# Mutating an antibody Fv against ThiS

The starting design was an antibody Fv seated on a patch made mostly of loops and helices on the thiamine biosynthesis protein ThiS from Pseudomonadota. All structures and binding effects here were computed, so experiments might disagree.

Target: MPRIAFTTHLEALGPVDPTPYAARTVDELLKAVAADYPRITAYVLDDQRRVRKHIAIFVDDVMQPRETALATLLDDDSEVYVMQALSGG

Starting design: VH: EVQLVESGGGLVKPGGSLRLSCAASGFTLGEYDMHWVRQTPEKRLEWVATIFAFEDITYFPDSVKGRFTISRDNAKNSLYLQMNSLRAEDTAVYYCARGPSYDRSRGYYDLDVWGQGTTVTVSS VL: DIVMTQTPLSLSVTPGQPASISCKSSQRVQYKNGNNHLNWYLQKPGQSPQLLIYYASNRYSGVPDRFSGSGSGTDFTLKISRVEAEDVGVYYCMQDWTLEYTFGGGTKVEIK

Structure prediction before any mutation:
């Protein structure tokens, strides 16, 4: 199963330790996380389900283009990391 | 020294409109989720609007969706609530309130700073 | 909607005596990381609400240690170990488990 972790700045909203979920895309992965962390969708995606401007999504240490990140395919070894790009940190 | 100050409340007839303002000081308003919460004459607290940090992404309960709009002006460090098509059940004291910041050095707190409130009365 | 039910509706407490307020949610307000998304607020007479407790049990800055929160999942308690005159007001619980915040109906605390 792919694994997902959020920056510690989002610790209140999502898992900060790599956590496995059954998913074939980043979009499916975020839906699975939202079952455990109900507020996460609103902080990663806007009301039209687009990745927010200030969110960066990495798959295997490669930053995904914001416009296509949700469609990125995942395999069983995929490591997904989510952070705020605008916090500058 | 962190402070929120609401203004713009008043008496309005059903179907009317009001615009509430909230001036923030002691923090950068655009770096926090910001909310409007109202207190009814029965002293019930009800959430009515949210605007997210950094982006103008907004949320509303069904009771006000389509009638209320929340906005902010980062240059003035101010939050606004535009209320249209007002009804008697919208009569309340309206508070602006600060939500979380996503900078871990600031902690994660929800509704940790409230203004003094501004009274809206919707009556014939 | 997550319904937050507070009991009692009011308390009359002799100064220096303990007080206990219950808040029950209609569903779990705990994330998988263990954090209970349950907050307590005090509204003193003529004032706006102020945050007392976040994550069910953590005191907000400047809140005296006579206030303590406990509970998990759906059942939460606010305790005041020794009620003082400045503690008079209405206490509200609130869940921020979702963005659709809901508050308890309030518990009025008076000194007698």
């Amino acid at each position: 199963m792919p694994r997902i972790a959020f920056t510690t700045h989002l610790e209140a909203l999502g898992p900060v330790d790599p956590t496995p979920y059954a998913a074939r895309t980043v979009d499916e992965l975020l839906k699975a996380v939202a079952a455990d962390y109900p507020r996460i969708t609103a902080y990663v995606l806007d009301d039209q389900r687009r990745v927010r401007k200030h969110i960066a999504i990495f798959v295997d240490d490669v930053m995904q283009p914001r416009e296509t990140a949700l469609a990125t395919l995942l395999d069983d070894d995929s490591e997904v990391y989510v952070m705020q790009a605008l916090s500058g940190g | 020294e962190v402070q929120l100050v609401e203004s713009g409340g008043g008496l309005v007839k059903p179907g009317g409109s009001l615009r509430l303002s909230c001036a923030a000081s002691g923090f950068t308003l655009g770096e926090y989720d910001m909310h409007w919460v109202r207190q009814t004459p029965e002293k019930r607290l009800e959430w009515v609007a949210t605007i997210f940090a950094f982006e103008d992404i907004t949320y509303f309960p069904d009771s006000v969706k389509g009638r209320f709009t929340i906005s902010r002006d980062n240059a003035k460090n101010s939050l606004y609530l535009q209320m249209n098509s007002l009804r008697a059940e919208d009569t309340a004291v309206y508070y602006c309130a600060r939500g979380p910041s996503y900078d871990r050095s600031r902690g994660y707190y929800d509704l940790d700073v409230w203004g003094q409130g501004t009274t809206v009365t919707v009556s014939s | 909607d997550i319904v937050m039910t507070q009991t009692p509706l009011s308390l009359s407490v002799t100064p220096g005596q303990p007080a206990s307020i219950s808040c029950k949610s209609s569903q779990r307000v705990q994330y998988k990381n263990g954090n209970n998304h349950l907050n307590w607020y005090l509204q003193k007479p003529g004032q706006s609400p102020q945050l007392l407790i976040y994550y069910a049990s953590n005191r907000y800055s400047g809140v005296p240690d006579r206030f303590s929160g406990s509970g998990s999942g759906t059942d939460f308690t606010l305790k005041i170990s020794r009620v003082e005159a400045e503690d008079v007001g209405v206490y509200y619980c609130m869940q921020d488990w979702t963005l659709e915040y809901t508050f308890g109906g309030g518990t009025k605390v008076e000194i007698k």

H: and L: mark the binder's heavy and light chains, each numbered sequentially. Unprefixed residues belong to the target.

Arg39 formed salt bridges with H:Asp110 and L:Asp96. CDR-H2 met Arg52 through His54, CDR-H3 lay along the loop from Thr8 to Leu13, and CDR-L1 covered Asp36 through Arg39.

## L:Lys32His

This mutant was predicted to bind far less strongly. The lysine had rested against Asp36 and Tyr37, forming a salt bridge with Asp36. A shorter, mostly neutral histidine would presumably lose that pairing, but the mutant could not be placed reliably.

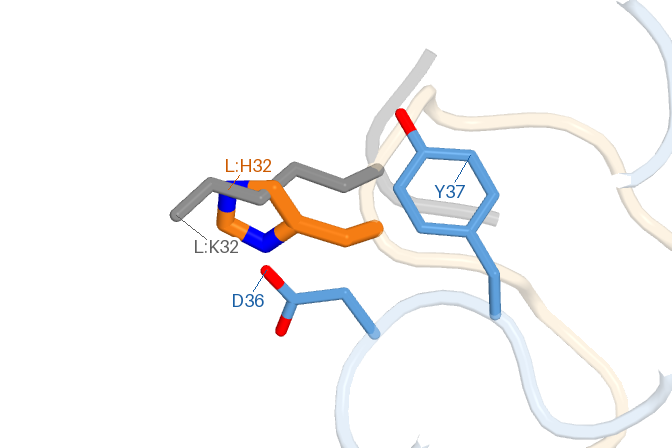
L:Lys32His beside Asp36 and Tyr37, with the old side chain gray, the new one orange and target residues blue. Only one of the repeated predictions is pictured each time, with dashes for its possible hydrogen bonds; some don't hold up in repeat predictions, and the text doesn't count them.

## L:Tyr31Lys

Predicted binding after L:Tyr31Lys fell sharply. The tyrosine had contacted Tyr37 and Pro38 and hydrogen-bonded to the Arg39 backbone. No dependable pose emerged, though a flexible cation seemed a poor substitute for a ring near an arginine.

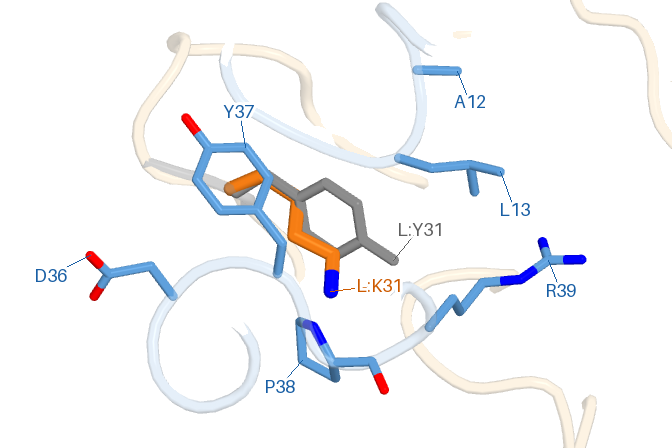
L:Tyr31Lys overlaid on the earlier pose, near Tyr37, Pro38 and Arg39.

## H:Glu55Trp + L:Tyr31Val

Compared with the baseline, this pair showed a large loss of predicted affinity. It removed both the glutamate that paired with Arg52 and the ring against Tyr37 and Pro38. The pose was uncertain, and either change could have been responsible.

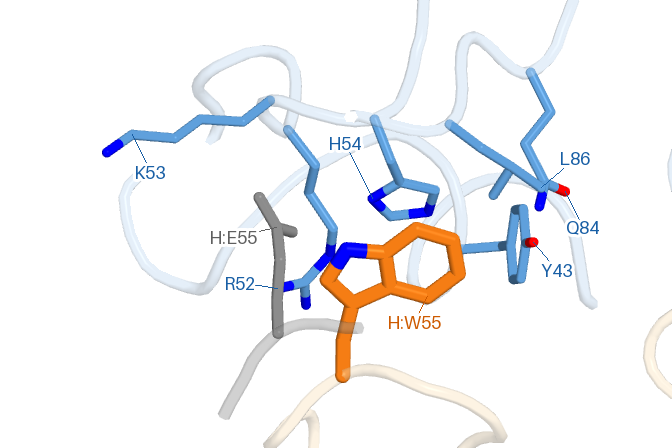
H:Glu55Trp near Arg52, Lys53 and His54.

## H:Glu55Leu + L:Asn33Pro

The prediction here was much poorer binding. Leucine could not form the Arg52 salt bridge, and proline lacked the amide that had bonded to the Glu11 backbone. Both losses plausibly mattered, but there was no trustworthy pose to check.

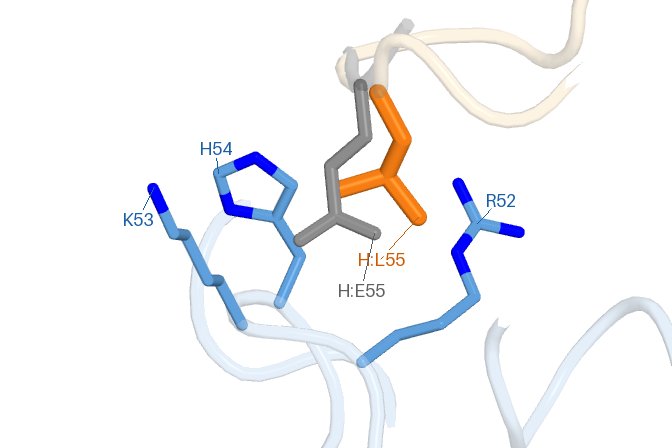
H:Glu55Leu superimposed on the earlier pose, beside Arg52, Lys53 and His54.

## H:Tyr102Met

Modelled affinity was similar to the baseline's. Methionine lost the hydrogen bond to Tyr43 but still packed against Leu10, Tyr43 and Gln84, suggesting that hydrophobic bulk was enough here. The starting design remained the baseline.

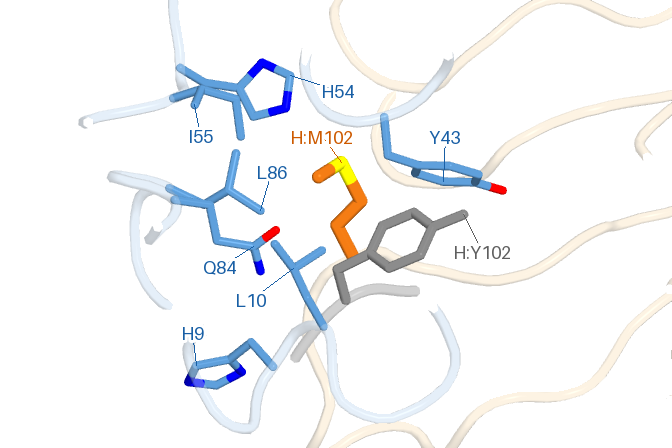
H:Tyr102Met among Leu10, Tyr43 and Gln84.

## H:Glu55Asp

This mutant was predicted to bind more strongly, and it became the baseline. Aspartate kept the Arg52 salt bridge and His54 contact while giving up the bond to the Lys53 backbone. The shorter acid may have supplied the same charge with less flexibility to lose on binding.

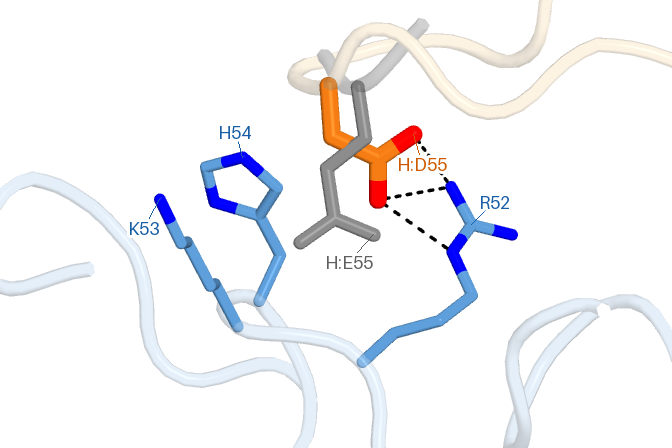
H:Glu55Asp beside Arg52, Lys53 and His54.

## H:Ile57Thr + H:Pro100Phe

Predicted binding improved, and both mutations were carried forward. Threonine contacted Asp46 as isoleucine had. Proline had only grazed Tyr43, whereas phenylalanine reached Leu13 and Arg39, and H:Tyr108 moved its hydrogen bond from Arg39 to the Thr8 backbone. Added packing could explain the gain, as could a more polar neighbour for Asp46, but neither mutation was tested alone.

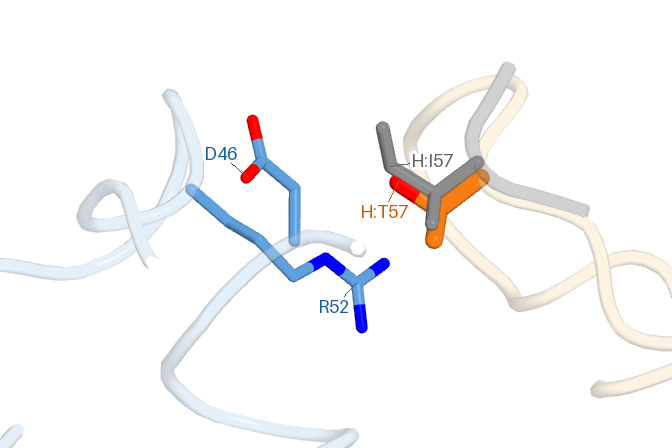
H:Ile57Thr near Asp46 and Arg52.

## H:Phe52Tyr + L:Asp96Met

Against the baseline, this pair showed essentially no change in predicted affinity and was not kept. Tyrosine preserved the packing against Ala42 and Arg52. Methionine gave up the aspartate's salt bridge and backbone hydrogen bond to Arg39, perhaps tolerably because H:Asp110 also paired with that arginine.

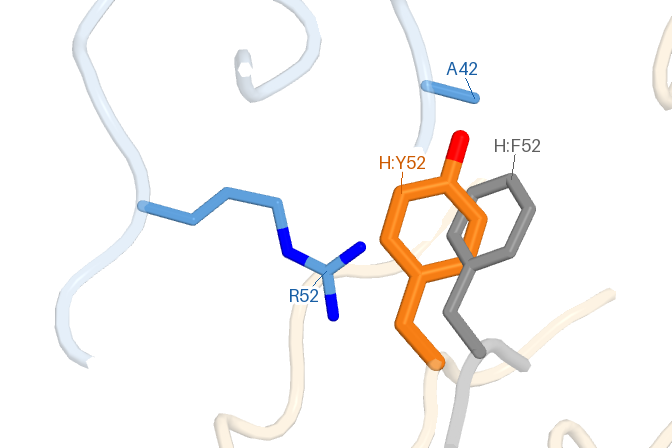
H:Phe52Tyr beside Ala42 and Arg52.

## H:Asp103Pro

The bottom line was poorer predicted binding. Proline packed against His9, which aspartate had only brushed, but H:Tyr102 and H:Tyr108 lost hydrogen bonds to Gln84 and Thr8, respectively. Its constrained backbone may have shifted CDR-H3.

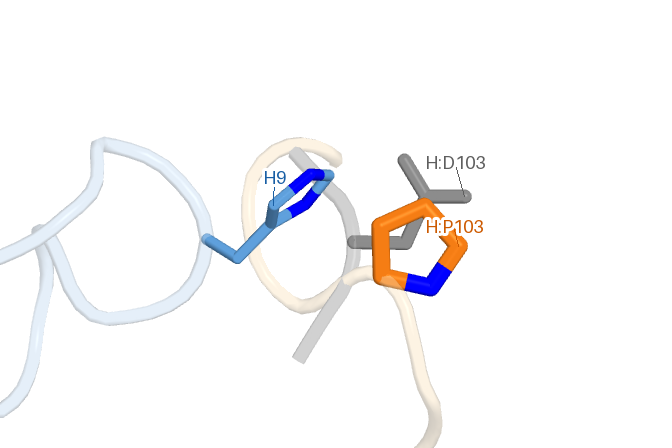
H:Asp103Pro next to His9.

## H:Phe52Leu

Modelled affinity was higher, making this mutant the new baseline. Leucine touched Ala42 and Arg52 just as phenylalanine had. Elsewhere, H:Asp33 gained a salt bridge to Arg39 and L:Asn33 bonded to the Ala12 backbone, though some other contacts disappeared. The smaller side chain may have let the interface settle differently.

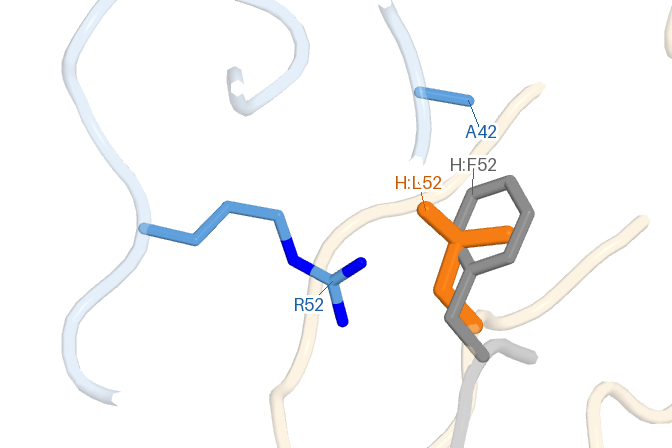
H:Phe52Leu beside Ala42 and Arg52.

## H:Arg104Tyr

This mutant was predicted to bind less strongly. Arginine had made a salt bridge to Glu11 and, through its backbone, a hydrogen bond to His9. Tyrosine offered only packing against Thr8 and His9, apparently too little in exchange.

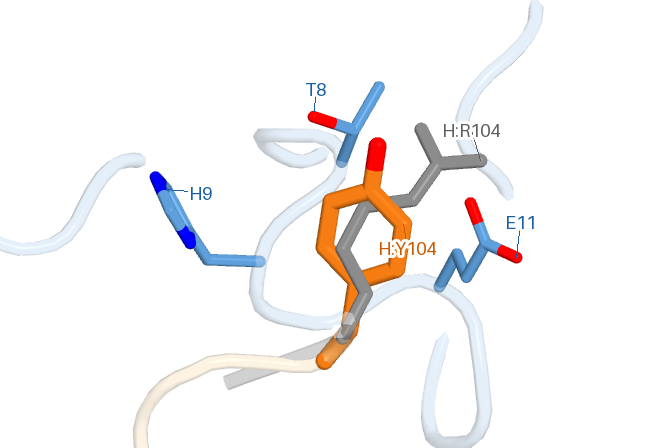
H:Arg104Tyr near Thr8, His9 and Glu11.

## H:Arg104Ser

Predicted binding after H:Arg104Ser was about unchanged, and arginine stayed. Serine lost the Glu11 salt bridge but kept the backbone hydrogen bond to His9 and added another through its hydroxyl. Together with the tyrosine result, this suggested that bonding to His9 mattered more than charge.

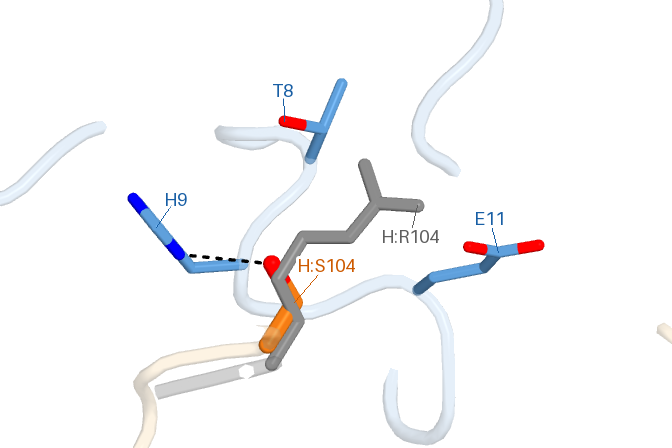
H:Arg104Ser near Thr8, His9 and Glu11.

## L:Asn33Phe + L:Thr98Phe

Relative to the baseline, this pair showed a steep drop in predicted affinity. L:Asn33 had bonded to the Glu11 and Ala12 backbones and touched Tyr37, while its replacement made no lasting contact. L:Phe98 gained packing against Pro38. The lost hydrogen bonds seemed the likelier cause, although the effects were not separated.

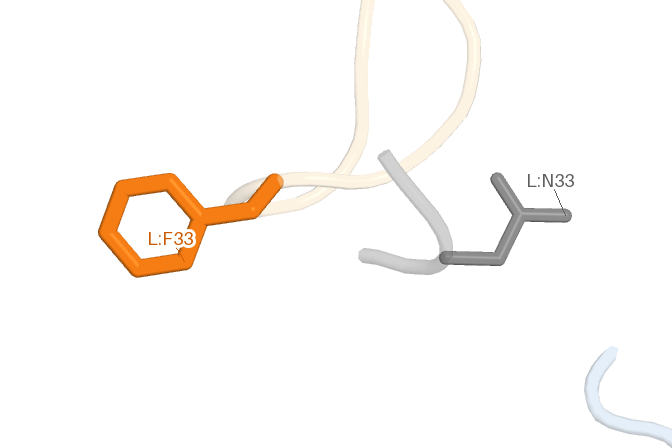
L:Asn33Phe, with the old binder overlaid on the new pose.

## H:Phe100Tyr + H:Tyr108Trp

The computed verdict was poorer binding. H:Tyr100 retained the Leu13 and Arg39 contacts. H:Trp108 still lay against His9 and Ala12 but lacked the tyrosine's bond to the His9 backbone, and H:Asp33 lost its Arg39 salt bridge. Either larger side chain could have disturbed the fit.

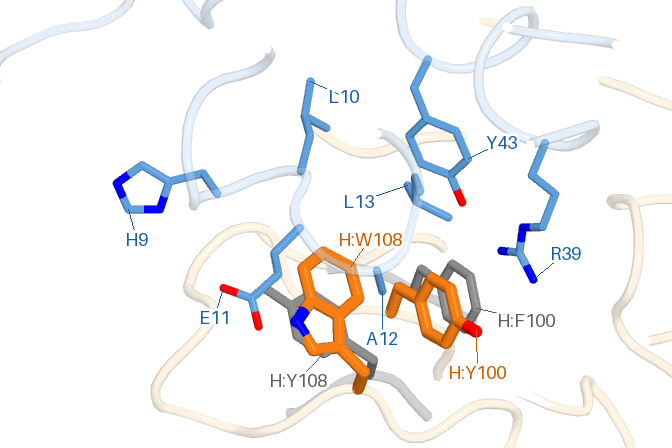
H:Phe100Tyr + H:Tyr108Trp near His9, Ala12, Leu13 and Arg39.

## L:Tyr31Asn

Modelled affinity was lower than the baseline's. Asparagine touched Tyr37 and bonded to the Ala12 backbone, but lost the tyrosine's contacts with Leu13, Pro38 and Arg39. Like the lysine and valine mutants, it pointed to a need for the broad ring.

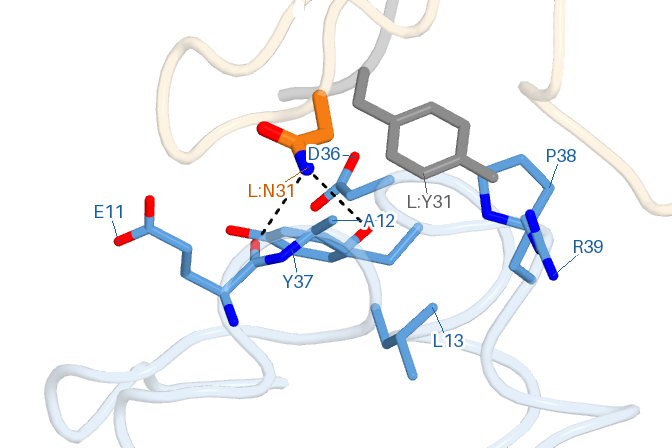
L:Tyr31Asn among Ala12, Leu13, Tyr37, Pro38 and Arg39.

## H:Phe54Asn

This mutant was predicted to bind much more weakly. Asparagine kept the His54 contact and even added a backbone hydrogen bond to it, so local contacts did not explain the drop. Removing the ring may have unsettled the wider interface, where H:Asp33 lost Arg39, H:Leu52 lost Ala42 and H:Thr57 lost Asp47.

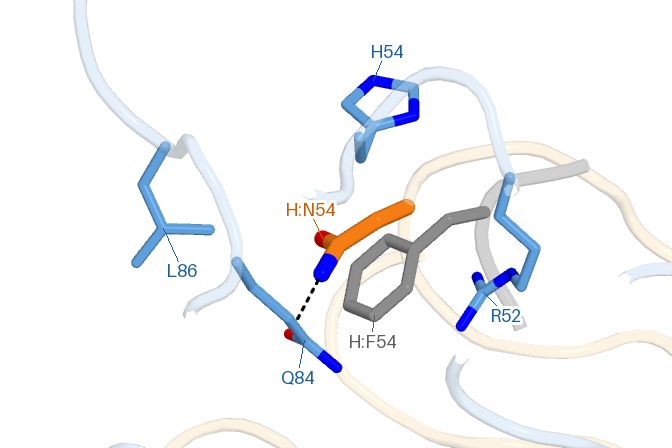
H:Phe54Asn near Arg52, His54, Gln84 and Leu86.

## H:Tyr59His

Predicted binding after H:Tyr59His was reduced. Tyrosine had rested against Asp47, whereas histidine only skimmed Ala42, perhaps because it was too short. H:Thr57 also left Asp47 and bonded to Arg52.

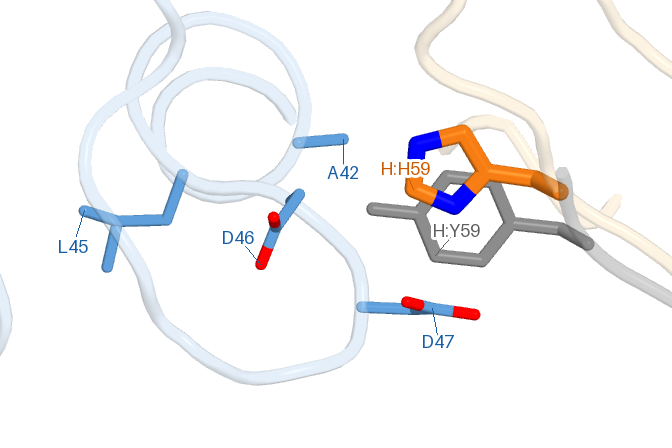
H:Tyr59His near Ala42, Asp46 and Asp47.

## H:Arg104Asn + L:Asn33Tyr

Compared with the baseline, this pair showed a large loss of predicted affinity. H:Asn104 scarcely reached Thr8 and kept neither the His9 bond nor the Glu11 salt bridge. L:Tyr33 lost the bonds to Glu11 and Ala12 and found no stable partner. Both mutations stripped contacts from the same target loop, so both may have contributed.

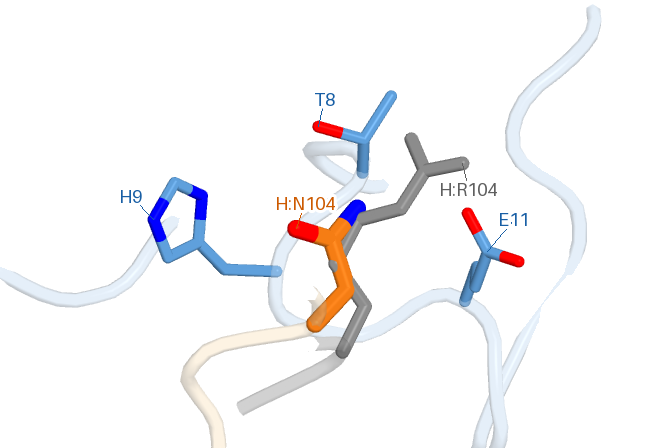
H:Arg104Asn near Thr8, His9 and Glu11.

## H:Phe52Leu + H:Glu55Asp + H:Ile57Thr + H:Pro100Phe

The best design of the series carried these four mutations. It was predicted to bind far better than the start, with a confidently modelled interface.

Final design: VH: EVQLVESGGGLVKPGGSLRLSCAASGFTLGEYDMHWVRQTPEKRLEWVATILAFDDTTYFPDSVKGRFTISRDNAKNSLYLQMNSLRAEDTAVYYCARGFSYDRSRGYYDLDVWGQGTTVTVSS VL: DIVMTQTPLSLSVTPGQPASISCKSSQRVQYKNGNNHLNWYLQKPGQSPQLLIYYASNRYSGVPDRFSGSGSGTDFTLKISRVEAEDVGVYYCMQDWTLEYTFGGGTKVEIK

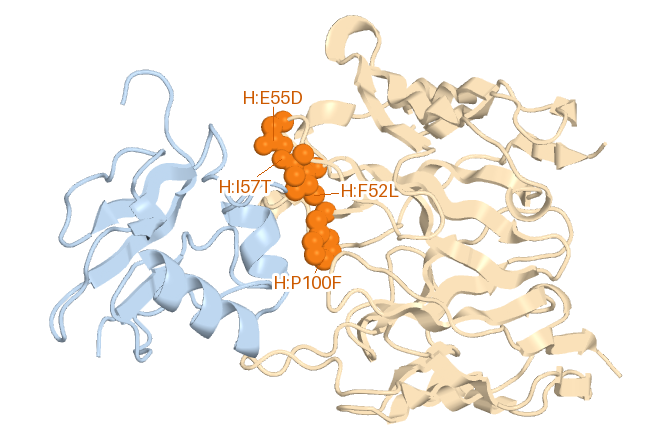
The final complex, with the target pale blue, the binder pale orange and side chains that differ from the start as orange spheres.

The predictions favored acids facing the target's arginines: H:Asp33 and H:Asp110 at Arg39, and the short H:Asp55 at Arg52. They also favored rings at L:Tyr31 against Tyr37 and Pro38, H:Phe54 against His54, and H:Tyr59 against Asp47. H:Leu52 suited Ala42 and Arg52 better than phenylalanine did, L:Lys32 suited Asp36, and H:Phe100 with H:Thr57 helped as a pair.

Along His9 to Ala12, the preferred designs kept hydrogen bonds from L:Asn33, H:Tyr108 and either H:Arg104 or H:Ser104. The predictions argued against proline in place of H:Asp103, tyrosine in place of H:Arg104, and smaller polar substitutes for the key rings. Aromatics or proline in place of L:Asn33 also looked unfavorable, though that evidence came only from double mutants.